Designing a minibinder against a Rhizobium VapC toxin

The target is a VapC family toxin from a type II toxin-antitoxin system of Rhizobium.

Target sequence: MKILLDTPVLLWVAADSVELDEPARRLILDDGNDLYFSAASIWEIGLRGASSFDGPPVDVRMLRRGLLDAGYREVPLRSEHAMAVGDFEDLPVDSFARLLLAQARYEGLLLMTAKPGLIAQKAGILPI

The site considered here includes a loop from target P56 to D59, the helical stretch from R61 to A70 that follows it, and a patch formed by A14, A15 and D16.

The binder has 92 residues and begins without a reliably predicted binding pose.

Starting sequence: MIEKLLKEAEEFEKKSKKYSEKEREEKLLEIQKKFSQEYGGKSIDDFSIEDKKKMLEFLILIHKLSKKLKIEFYSYFGIIMKALKRKLKEKE

The two are predicted to dock like this:
């Protein structure tokens, strides 16, 4: 599977957090799956800080380098993603979450998320 | 450089009982910051196999101490540990 991690999940993986349940952990550890992170998540963490996600301090440059070195693939932000955000304007989630959903849909990725507003969409979602 | 940081972490482990809870937190976070400042922004591939092993040893020790002392572990260190393990495995 091709799996895009939303920003909280990305931070949980990076911290080896207990918030990752065993099914999610198996998917992330399975070498048969391609793991992705968005440039938008890097921007969100850099802009807001990891404390906004109840997380420990994060050097976003080291996080990105470590993800790449660990075999994760980066999804750049493209105009096509930004244009598709309007399709999700009515979702009860913040604009970063809407952008990640738009990126996942456009790029043919499954979005791994714990956000109830995204899980309710069902299509293209890996709920955790 | 990584040898010096590893020895600093080992000395902290030995002396941690002599510090107050606040001093332990300050000291361990300072050690983590030093690693981030010296090695931030570089590719893991820029380091020798010997240095990669010492970096992994350092991060394992810091992770252990953070859990034992209930002090914050920099979240991106977890992914750096995974990346180091992957790169060291590829050399075998």
């Amino acid at each position: 599977m091709k799996i895009l991690l939303d920003t909280p999940v990305l931070l949980w993986v990076a911290a080896d957090s207990v918030e990752l349940d065993e099914p999610a952990r198996r998917l992330i550890l399975d070498d048969g799956n391609d793991l992705y992170f968005s440039a938008a998540s890097i921007w969100e963490i850099g802009l807001r800080g990891a404390s906004s996600f109840d997380g420990p301090p994060v050097d976003v440059r080291m996080l990105r380098r470590g993800l790449l070195d660990a075999g994760y693939r980066e999804v750049p932000l493209r105009s096509e993603h930004a244009m598709a955000v309007g399709d999700f304007e009515d979702l009860p989630v913040d604009s970063f979450a809407r952008l990640l959903l738009a990126q996942a849909r456009y790029e043919g990725l499954l979005l791994m998320t714990a956000k109830p507003g995204l899980i309710a969409q069902k299509a293209g979602i890996l709920p955790i | 450089m990584i040898e010096k940081l590893l020895k600093e972490a080992e000395e902290f482990e030995k002396k941690s009982k002599k510090y107050s809870e606040k001093e332990r937190e300050e000291k361990l976070l300072e050690i983590q910051k030093k690693f981030s400042q010296e090695y931030g922004g570089k590719s893991i591939d820029d380091f020798s196999i010997e240095d990669k092993k010492k970096m992994l040893e350092f991060l394992i020790l810091i992770h252990k101490l953070s859990k034992k002392l209930k002090i914050e572990f920099y979240s991106y260190f977890g992914i750096i540990m995974k990346a180091l393990k992957r790169k060291l495995k590829e050399k075998e």

All structures and outcomes here come from prediction, and none from measurement. Mutations are always in the binder, and target residues are marked as such.

Round 1. F35I/S75P/G78A/I79H is computed to be unfavorable compared with the starting design. Three mutations fall in helices 2 and 4, and S75P lies in a loop. Neither sequence docks convincingly, so there are no contacts to explain the difference.

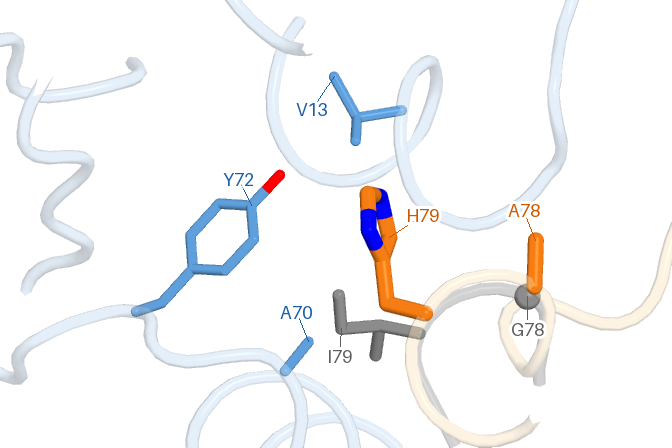
I79H and G78A with target V13, A70 and Y72, the old binder laid onto the new pose, with old side chains gray, new ones orange and target residues blue. Only one of the repeated predictions is pictured each time, with dashes for its possible hydrogen bonds; the discussion ignores those that don't recur across predictions.

Round 2. With E72S/S75A/G78K/K82L, the binder is less likely to bind, by the model. These mutations rearrange the charges in helix 4 and the loop before it, but the pose stays uncertain and the starting design is retained.

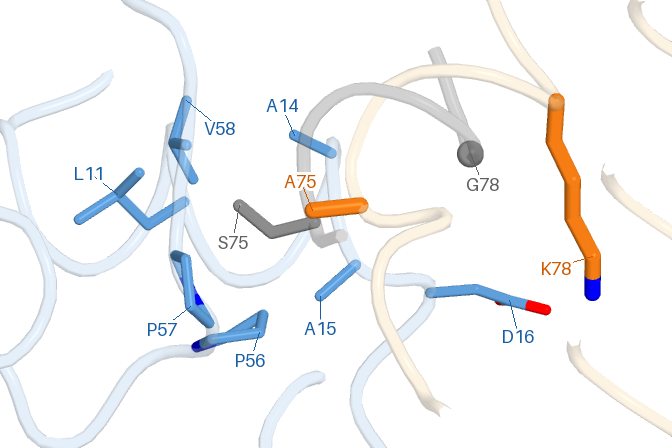
S75A and G78K with target L11, A14 to D16 and P56 to V58.

Round 3. Y76R is also expected to reduce affinity. It exchanges an aromatic ring at the start of helix 4 for a flexible, positive side chain. Without a dependable pose, the cause remains unknown.

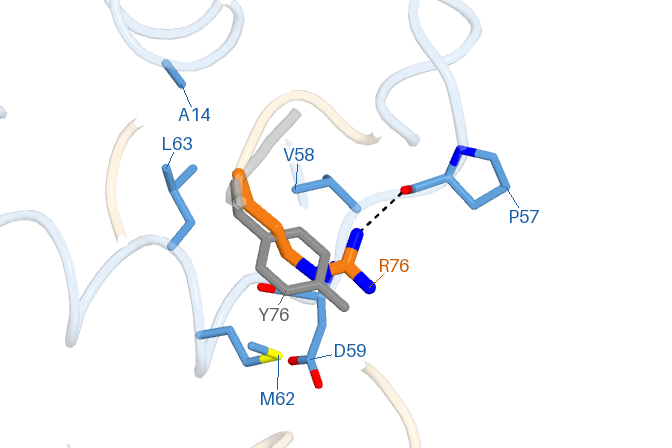
Y76R with target A14, P57 to D59, M62 and L63.

Round 4. On introducing D46N/G78P, the modelled interface improves, and this becomes the best design so far. A credible pose appears, in which P78 rests against target A15 and the loop residue N46 makes no lasting contact. Proline restricts the backbone where glycine leaves it free, which may steady the first turn of helix 4, although the two mutations are not tested separately.

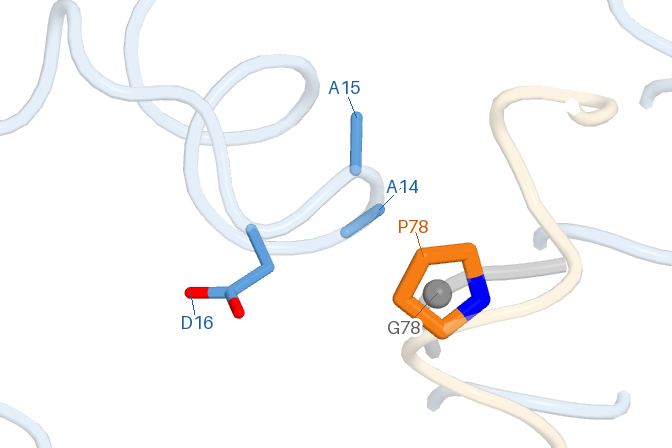
G78P with target A14, A15 and D16.

Round 5. P78N is computed to be strongly unfavorable. The proline that lay against target A15 gives way to a more flexible, polar residue, and the pose becomes unreliable again. N46 is still present, so it is not enough to hold the pose with asparagine at 78.

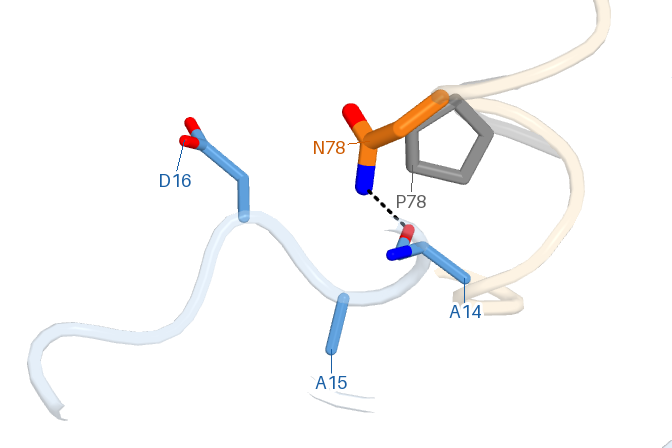
P78N with target A14, A15 and D16.

Round 6. Q32Y/G41D/I44A/Y76E is expected to enhance affinity, and all four mutations are carried forward. In helix 2, Y32 reaches target M62, where glutamine had no steady contact. G41 only grazed target R61 and M62, whereas D41 forms a salt bridge with R61. A44 preserves the isoleucine's packing and backbone hydrogen bond with target D69.

E76 gives up the tyrosine's contact with target V58, still lies against D59, M62 and L63, and hydrogen bonds to the D59 backbone, despite the nearby like charge. Binder S36 gains a hydrogen bond to target D59 and contact with M62, and the G40 backbone bonds to target R65. Binder S43 and R86 lose packing on target R65 and A70, respectively. The gain belongs to the group, since no mutation is isolated.

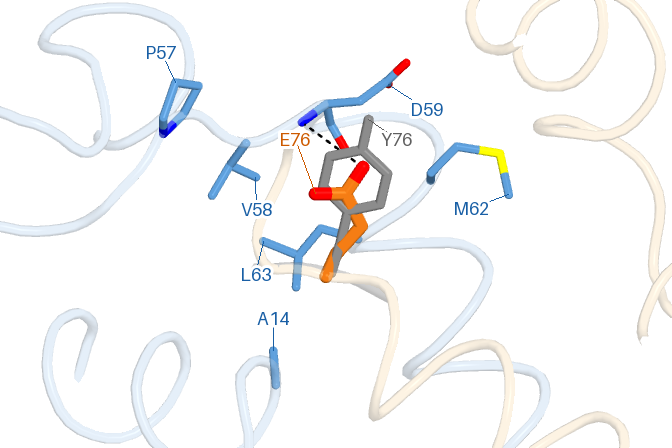
Y76E with target A14, P57 to D59, M62 and L63.

Round 7. P78N, now on this newer design, makes the modelled interface deteriorate. Proline touched target A15 and D16. Asparagine keeps the D16 contact and hydrogen bonds to the A15 backbone, while binder S75 settles against A15. However, the backbone hydrogen bond between binder I79 and target A14 disappears, suggesting that proline helps position its neighbor.

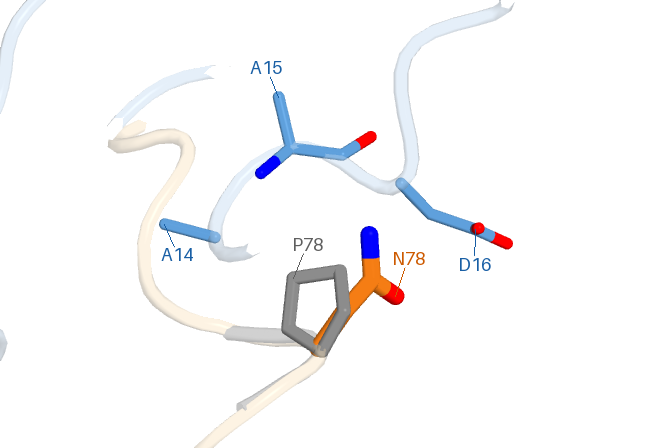
P78N with target A14, A15 and D16.

Round 8. P78L leaves the binder less likely to bind, by the model. Leucine still meets target A15, as S75 now does, but no longer D16. The bond from I79 to target A14 is lost again, along with Y32's packing on target M62. A nonpolar side chain thus seems insufficient, which points to the shape and rigidity of proline.

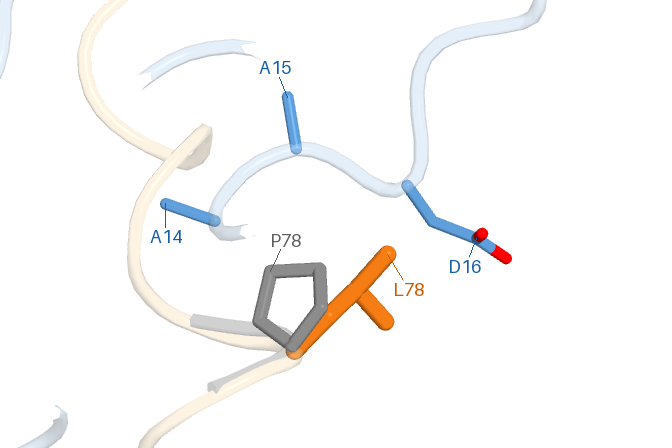
P78L with target A14, A15 and D16.

Round 9. F73L/Y74E/I79Y/R86N is expected to reduce affinity sharply. No trustworthy pose survives. Previously, F73 brushed target P56 and P57, Y74 lay along target P57 to D59, and R86 hydrogen bonded to the backbone of target A70. I79 nestled among target A14, G66, L67 and A70. Tyrosine may be too bulky there, and E74 may be repelled by target D59, but the loss cannot be assigned to either.

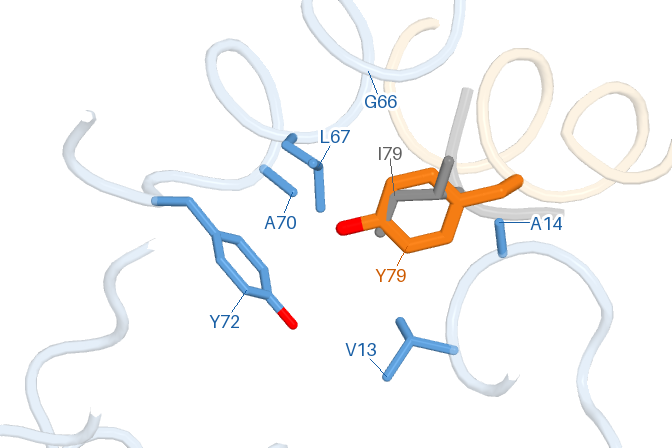
I79Y with target V13, A14, G66, L67, A70 and Y72.

Round 10. E76F is computed to be unfavorable. The ring packs against target L11, V58 and L63 and removes the like charge beside target D59, but it cannot make glutamate's hydrogen bond to the D59 backbone. Binder Y32 trades packing on target M62 for a hydrogen bond to D59, and R86 regains packing on target A70. Binder G40 loses its bond to target R65, and E72 leaves target P57. Glutamate's polar anchor may be worth more here than added hydrophobic contact.

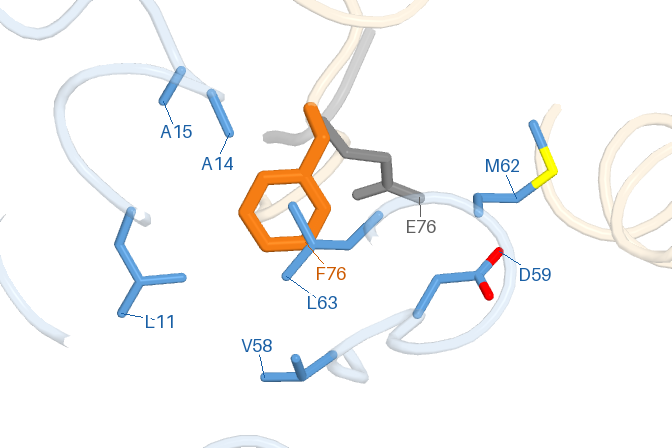
E76F with target L11, A14, A15, V58, D59, M62 and L63.

Round 11. With F73R, the modelled interface improves greatly, giving a new best design so far. Phenylalanine hardly reached target P56 and P57, while arginine lies against P57. Binder E72 and Y74 lose contact with that proline, and Y74 also leaves target V58. These contacts do not account for so large a gain. Possibly arginine suits a partly exposed loop position, packing with its aliphatic stem while its charged tip stays in water.

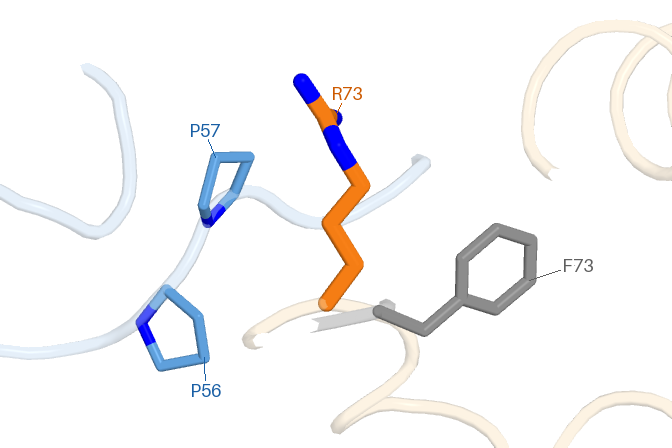
F73R with target P56 and P57.

Round 12. P78N/I80Y makes the binder much less likely to bind, by the model. Y80 reaches target R65 and G66 as well as M62, which isoleucine already touched. N78, however, only skims target A14 and A15, where proline packed on A15. Binder S75 and I79 pick up contacts with target A15 and Y72, respectively, but I79 once more loses its backbone bond to target A14.

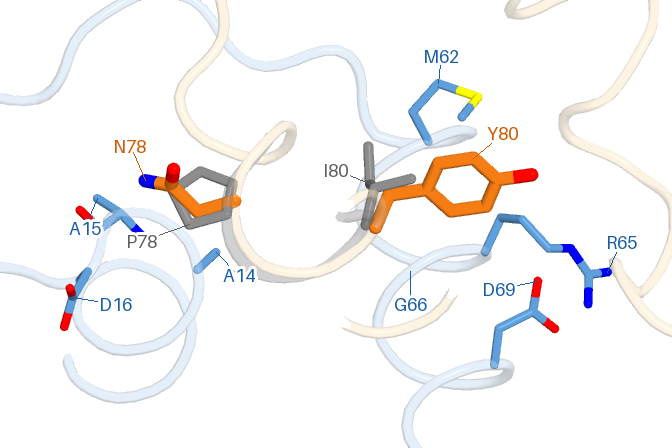
I80Y and P78N with target A14 to D16, M62, R65, G66 and D69.

Round 13. A44L is expected to reduce affinity. Leucine keeps the backbone hydrogen bond to target D69 and adds packing against it, and binder S75 now touches target P56. Meanwhile, the G40 backbone loses its bond to target R65. The larger side chain may shift the loop away from its best alignment with the target helix.

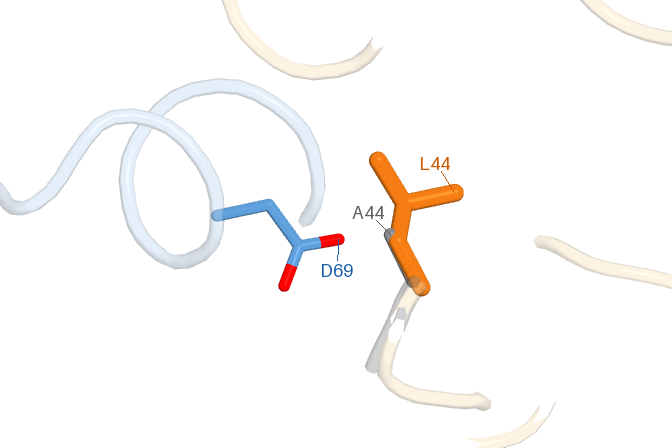
A44L with target D69.

Round 14. Under Y32F/S36A/Y39Q/P78L, the modelled interface deteriorates severely. The binder no longer has a dependable pose. Y32 and S36 both lay against target M62 and engaged D59, S36 through a hydrogen bond that an alanine side chain cannot make. Y39 had only a glancing contact with target R65, and P78 packed on target A15. Disturbing helices 2 and 4 together may explain the size of the loss, though the individual shares are unknown.

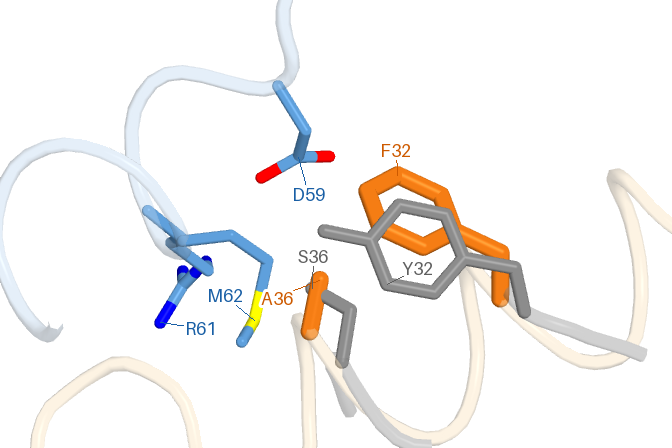
S36A and Y32F with target D59, R61 and M62.

Round 15. P78N alone, now in the design containing R73, is computed to be unfavorable. Asparagine keeps proline's packing on target A15 and adds a hydrogen bond to its backbone, while binder S75 and E76 gain contacts with target A15 and M62, respectively. Yet helix 4 loses two hydrogen bonds to the target backbone, from I79 to A14 and from R86 to A70. This again suggests that proline sets the placement of the helix.

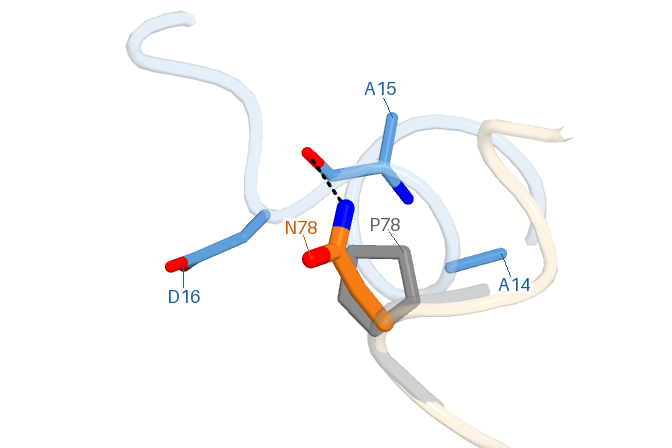
P78N with target A14, A15 and D16.

Round 16. K52L/I80Y leaves the expected affinity essentially unchanged and is not kept. Position 52, in helix 3, makes no stable target contact with either residue. Y80 again extends from target M62 to R65 and G66, and E76 gains contact with target M62, without a net benefit. Tyrosine appears tolerable at 80, so the decline in round 12 probably involves the loss of proline.

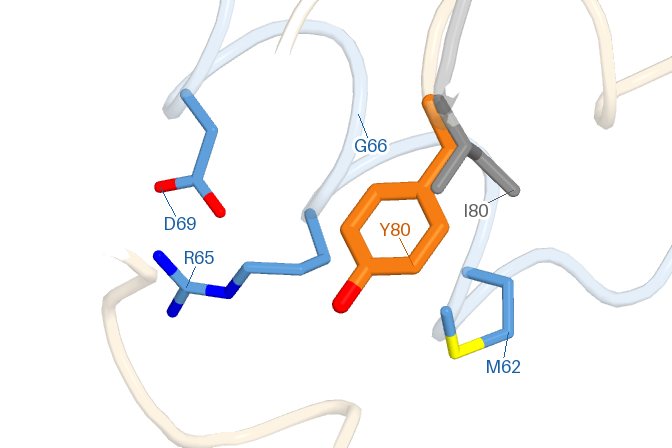
I80Y with target M62, R65, G66 and D69.

The best design overall is that of round 11, carrying Q32Y/G41D/I44A/D46N/F73R/Y76E/G78P. Its interface is confidently predicted, and by the model it is far more likely to bind than the starting design.

Final sequence: MIEKLLKEAEEFEKKSKKYSEKEREEKLLEIYKKFSQEYGDKSADNFSIEDKKKMLEFLILIHKLSKKLKIERYSEFPIIMKALKRKLKEKE

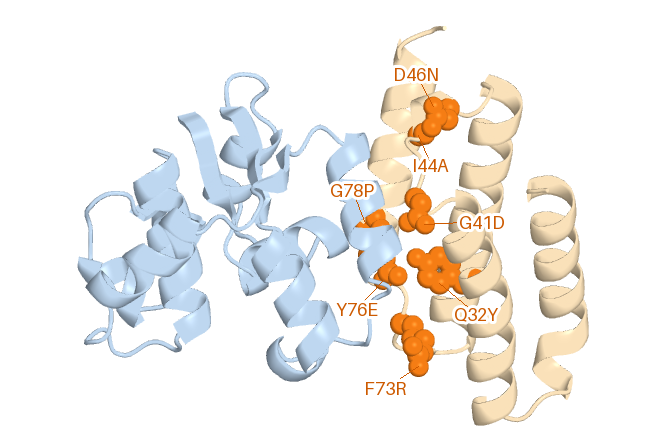
The final complex, with the target pale blue, the binder pale orange and side chains that differ from the start as orange spheres.

For this target, the predictions favor a binder that combines nonpolar packing with hydrogen bonds involving the backbone. In helix 4, they favor rigid proline at 78 against target A15, beside an isoleucine at 79 that bonds to the backbone of target A14 and packs among A14, G66, L67 and A70. Glutamate at 76 and arginine at 86 tie this helix to the target backbone at D59 and A70, while A83 and K87 rest against target D69. Just before the helix, arginine at 73 is strongly preferred to phenylalanine beside target P57.

In the favored design, binder Y32, F35, S36 and I80 cover target M62, and the small polar S36 hydrogen bonds to target D59. An acidic residue at 41 pairs with target R61, and the backbones of G40, K42 and A44 bond to target R65 and D69. These features are supported mostly as a group.

The predictions argue against asparagine or leucine at 78, phenylalanine at 76 and leucine at 44. Each can make contacts of its own, but repeatedly at the expense of hydrogen bonds involving the backbone, which the model appears to value more at this site.